User: A phenylalanine sits on a strand at this site, with acidic residues nearby. How does a minibinder engage it?
The target is a Micrococcaceae protein containing a regulator of ribonuclease activity B domain: MTLETELGRLRRSLNDRAAMGEMLEAKREMEHFVSFTTLREATAACAHFERAGFSTDDSAGQDDEGRFPIRVYREQSMDAHSAEQSLRTVYDISGKHNGVYEDFGAVVVMPEGSRPPGFFSRLLGRETEDGENPWVQRSP
The starting binder has 68 residues: MKKKLTWLQRRKLRRKFRENPDSDVEAAILLSPLSQGEVTEEEIESLLNASPEELKKFAEEYLKRRRR

Folding the sequences together gives this model.
Amino acid sequence: MTLETELGRLRRSLNDRAAMGEMLEAKREMEHFVSFTTLREATAACAHFERAGFSTDDSAGQDDEGRFPIRVYREQSMDAHSAEQSLRTVYDISGKHNGVYEDFGAVVVMPEGSRPPGFFSRLLGRETEDGENPWVQRSP
Amino acid sequence: MKKKLTWLQRRKLRRKFRENPDSDVEAAILLSPLSQGEVTEEEIESLLNASPEELKKFAEEYLKRRRR
């Protein structure tokens, strides 16, 4: 995937988040999933990510496809400038170590008092029709 | 028993969602499990087994509700 493709997906995600009322300025962990062909490349990339100000998780070892996936993350806001800068940095470091940038993720942060959607109940076919969505964070 | 999605489970779900290019509702599906912290084993299996179309449909409903 090209950098432009990944930035385009990030921008659409940020637009969707803003449209649903998410607090993009709130701090949360933004995570990036990257992977490498060799353990040596993954190890060198982790050191580079950490020098660039990110935390890394390499605990998965080798995956079913023979690659070495790494979670790269840090606490930050998700305004467009911050999120794009984060993605560009992780993408560039990954490429320098012959890795692949796979995807990004971050929790959804909603204003206090937002009612959680019943997504899991609907997904599971109404056996649990209580309408609770355990995956929407509520501000205390 | 409720558990948080592991980052490998989140990675797998995001791969499934990327295979469906109509992903403008991605934040509601994949990011929401990351934010809740806890799901049951049955809910994890349901997420991992759901078709991309099922996930998209339910995410669209949740996005509409969250805007109000």

Advisor: That is target F33, contacted by W7, R11 and R14 of binder helix 1, whose arginines also pair with target carboxylates. The binder's later helices meet a hydrophobic patch around target F119, F120 and L123. All structures and binding effects here are computed predictions, not laboratory measurements.

User: What does S32T do in binder helix 2?

Advisor: Predicted binding is essentially unchanged, so the starting design stays. Serine lies against target W135, whereas threonine meets V107 and hydrogen-bonds to the V108 backbone, apparently an even trade.

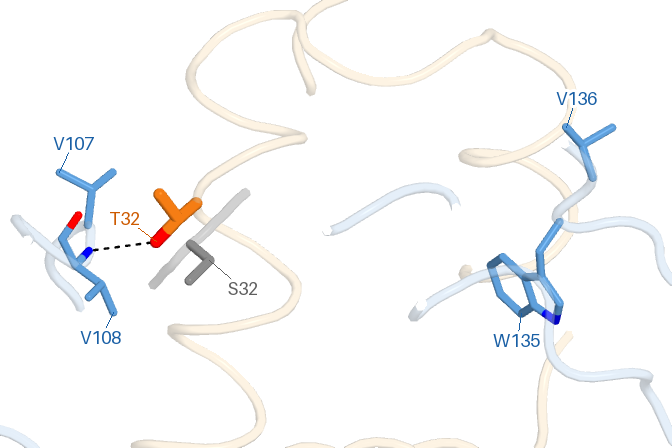
S32T near target V107, V108 and W135, with the old side chain gray, the new one orange and target residues blue. Here and below, any dashes link polar atoms that lie close in one sampled model; the text follows the consensus of the predictions, so the two can differ.

User: And R11I+R66Q+R67V?

Advisor: This mutant ranks far lower, with no reliable placement on the target. Binder R11 had covered target F33 and P69 while pairing with D63 and E102, and isoleucine cannot form such salt bridges. That may matter, but R66 had contacts too, and no swap is isolated.

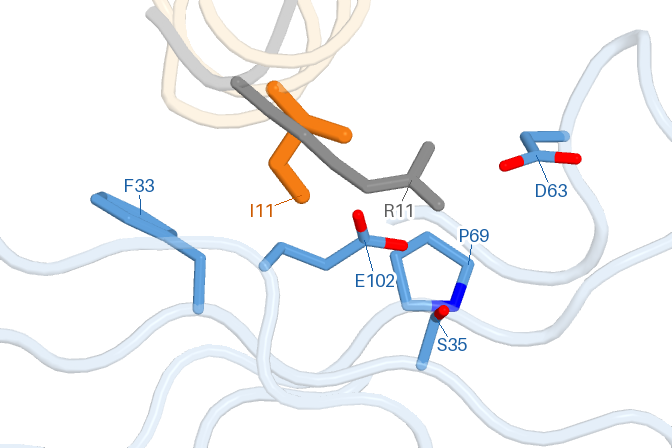
R11I with target F33, D63, P69 and E102.

User: How about R14S in helix 1?

Advisor: It is predicted to be neutral. Arginine contacts target F33 and F104 and pairs with D103, but sits near the like-charged R9. In a shifted pose, serine hydrogen-bonds to D103; relief of repulsion may offset the lost packing.

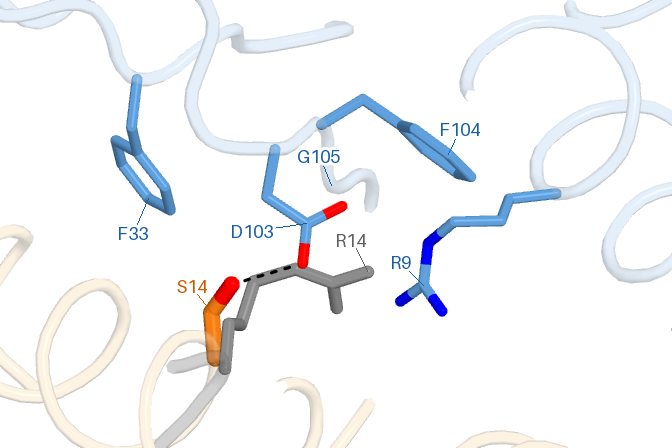
R14S with target R9, F33, D103 and F104.

User: What about R66M in helix 4?

Advisor: It ranks about the same. The pose moves, and methionine keeps the contact with target M20 while losing P117 and the hydrogen bond to S114, suggesting those are dispensable.

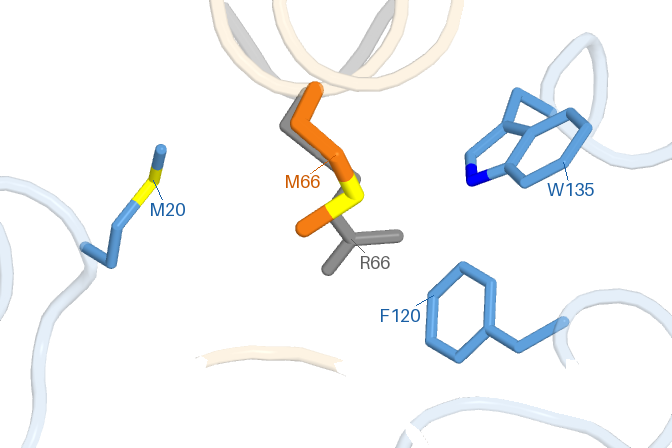
R66M near target M20, F120 and W135, with the old binder overlaid on the new pose.

User: How does A28F+S32H+L47V fare?

Advisor: Predicted binding holds level. As the binder repositions, F28 reaches target R17 and V108, H32 trades W135 for a hydrogen bond to the V108 backbone, and the shorter V47 keeps F120 but loses L123. Gains and losses may cancel.

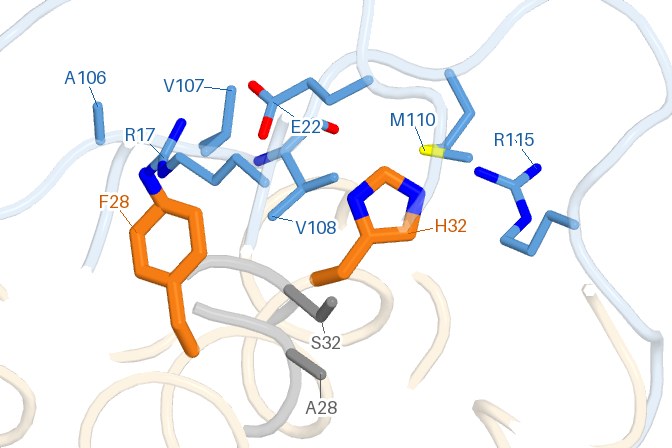
S32H and A28F with target R17, V107 and V108.

User: And R67M, near the binder's C-terminus?

Advisor: The swap is predicted to be neutral. Arginine only grazes target A19, and methionine only grazes T128, D130 and P134. In the altered pose, helix 2 gains hydrophobic contacts while binder R14 loses its salt bridge.

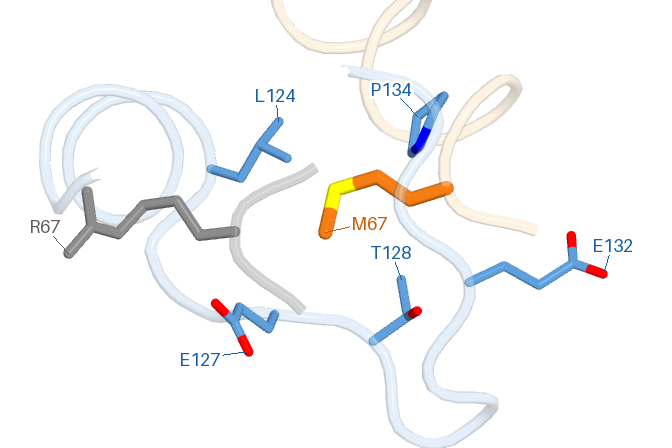
R67M near target T128 and P134, with the old binder overlaid on the new pose.

User: What does S35L do in helix 2?

Advisor: The ranking hardly moves, leaving the starting design in place. Serine brushes target V107; after a pose shift, leucine finds no lasting partner for its hydrophobic side chain.

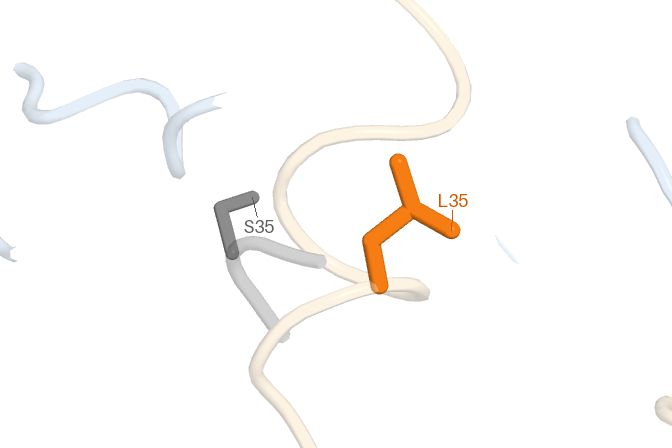
S35L, with the old binder overlaid on the new pose.

User: How about P33D+S35I+Q36A, all in that helix?

Advisor: Predicted binding is improved, making this the best design so far. The binder shifts, and I35 settles against target V107, while D33 only skims R115 and A36 has no regular partner. All three old residues made only faint contact. Isoleucine's packing or removing a helix-straining proline could help, but credit cannot be assigned.

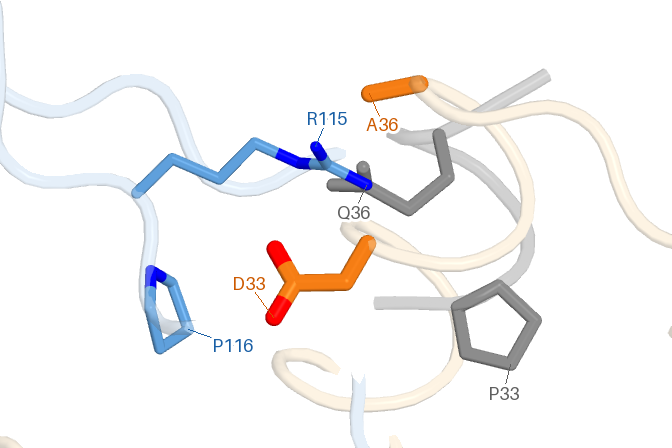
P33D and Q36A near target R115 and P116, with the old binder overlaid on the new pose.

User: What does S32T do on this background?

Advisor: Here it is a poorer predicted binder. Binder S32 now rests against target V107 and V108 and hydrogen-bonds to the V108 backbone; threonine loses all this as the pose changes. The swap was neutral earlier, so its cost seems to depend on the surrounding fit.

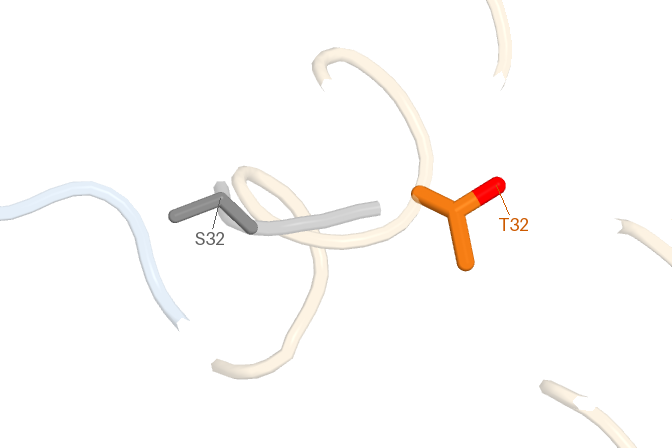
S32T, with the old binder overlaid on the new pose.

User: And R15Q+F58W+R66K?

Advisor: Predicted binding is reduced. Neutral Q15 gives up salt bridges to target E65 and E102. The bulkier W58 keeps L123 and gains L124 but loses F119, R122 and W135, while K66 gains M20 and P116. Either set of losses could be responsible.

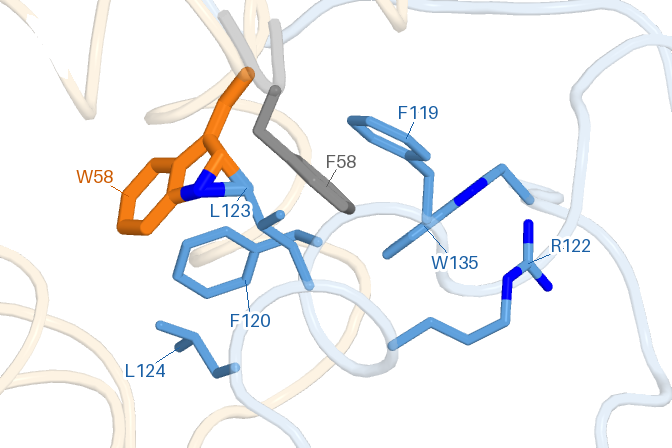
F58W with target F119, R122, L123, L124 and W135.

User: What about D33M?

Advisor: It is predicted to be deleterious. Methionine reaches target F120 and P134, where aspartate only skimmed R115, but binder V39 and E43 lose hold of F120. The new side chain may displace useful packing.

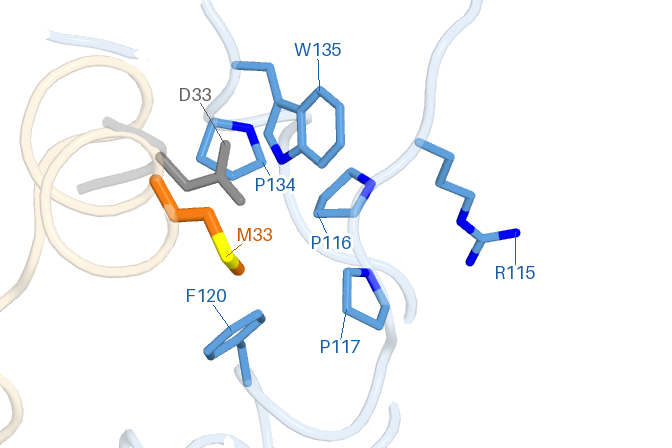
D33M with target R115, F120 and P134.

User: How does W7Y+R11N+L47I fare?

Advisor: Predicted binding is greatly reduced, and no trustworthy pose emerges. Binder W7 had nestled among target F33, A60, P69, I70 and R71, hydrogen-bonding to D57. Tyrosine is smaller, N11 lacks arginine's reach and charge, and L47 had touched L123. Both mutants replacing R11 fall sharply, which is suggestive, though each carries other swaps.

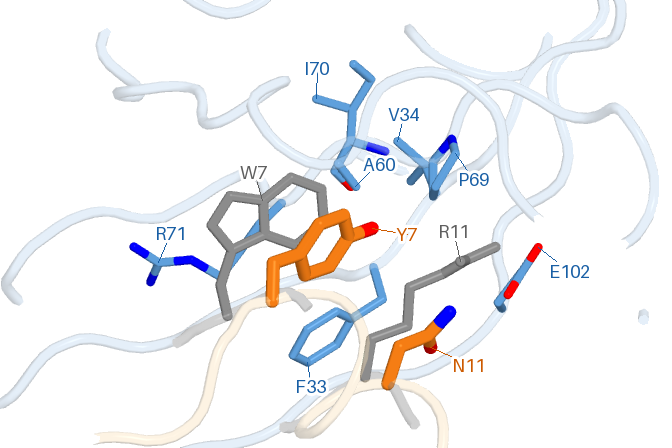
W7Y and R11N with target F33, P69, R71 and E102.

User: And D24N in helix 2?

Advisor: It ranks higher and becomes the best design so far. Aspartate's salt bridge to target R9 disappears, and asparagine only brushes R12 and D16. Removing a negative charge near D16 might help, but the contacts do not explain the gain.

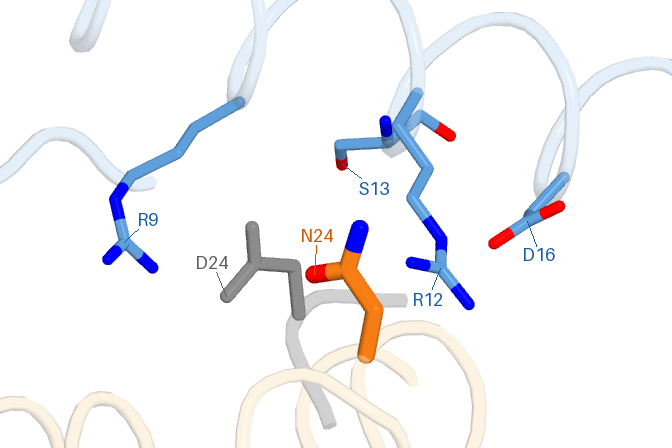
D24N with target R9, R12 and D16.

User: What does A36K do?

Advisor: The swap is predicted to be beneficial and is carried forward. Alanine had no stable contact. Lysine lies along target V107 and hydrogen-bonds to the V108 backbone, while its own backbone bonds to R115. Its long chain and terminal amine plausibly suit a loop offering both hydrophobic surface and backbone oxygens.

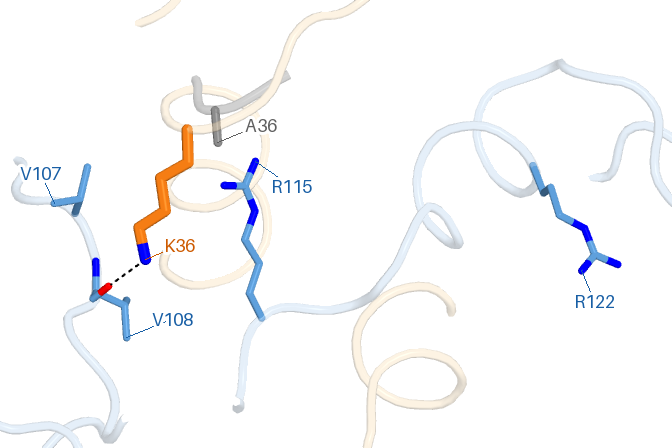
A36K with target V107, V108 and R115.

User: How about E54I in helix 4?

Advisor: Predicted binding is about unchanged, and the swap is not kept. Isoleucine contacts target W135 and R138, where glutamate only grazed W135, yet the extra packing brings no evident benefit.

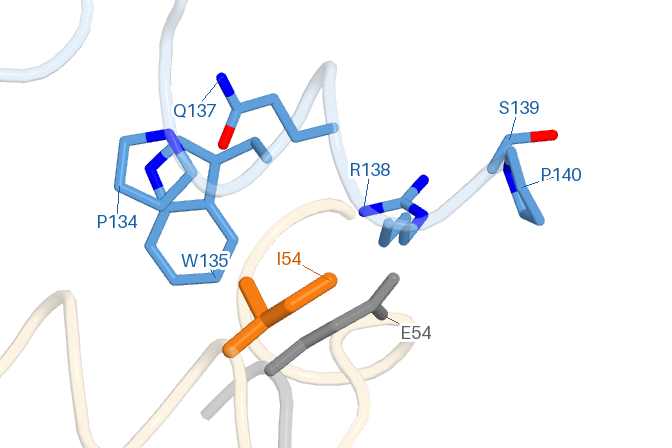
E54I with target W135 and R138.

User: And K12R+F58D+Y62M?

Advisor: This is a far poorer predicted binder. Binder F58 and Y62 had together covered target F119, F120, L123, L124 and W135; in the shifted pose, neither replacement holds contact. Position 12 loses only a faint touch on target D64. Losing the aromatic rings and bringing a charge to a hydrophobic patch is the likely cause, though the swaps are not separated.

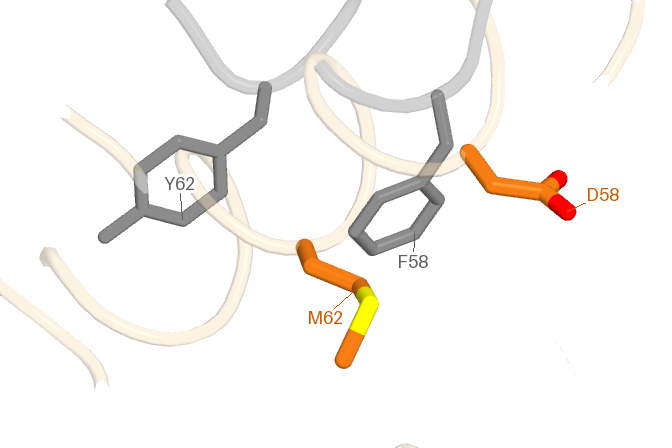
F58D and Y62M, with the old binder overlaid on the new pose.

User: Which design is best overall?

Advisor: The one carrying D24N+P33D+S35I+Q36K, which ranks far higher than the start and has a confidently predicted interface: MKKKLTWLQRRKLRRKFRENPDSNVEAAILLSDLIKGEVTEEEIESLLNASPEELKKFAEEYLKRRRR

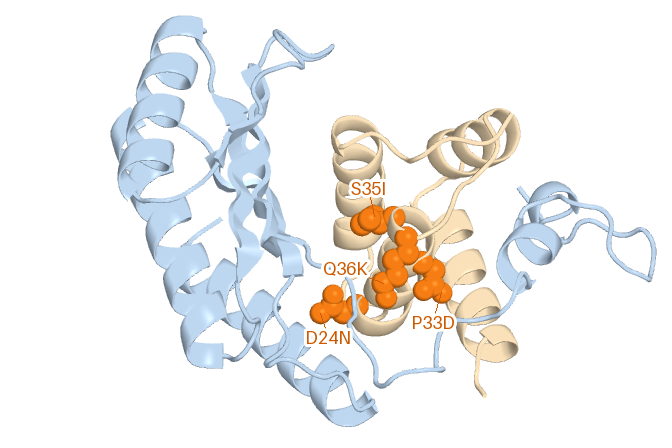
The final complex, target pale blue and binder pale orange, with changed side chains as orange spheres.

User: What does this target want from a binder?

Advisor: The predictions favor a large aromatic at binder position 7 beside target F33, arginines at 11 and 15 facing D63, E65 and E102, and aromatics at 58 and 62 over the patch around L123. These preferences rest on contacts and combined swaps. Along target V107 and V108, they favor serine at 32, lysine at 36 and, less certainly, isoleucine at 35, with asparagine over aspartate at 24.

Binder positions 14, 54, 66 and 67 appear more tolerant. In the improved setting, the predictions argue against threonine at 32, methionine at 33, and stripping helix 1 of its central arginines or helix 4 of its aromatic rings.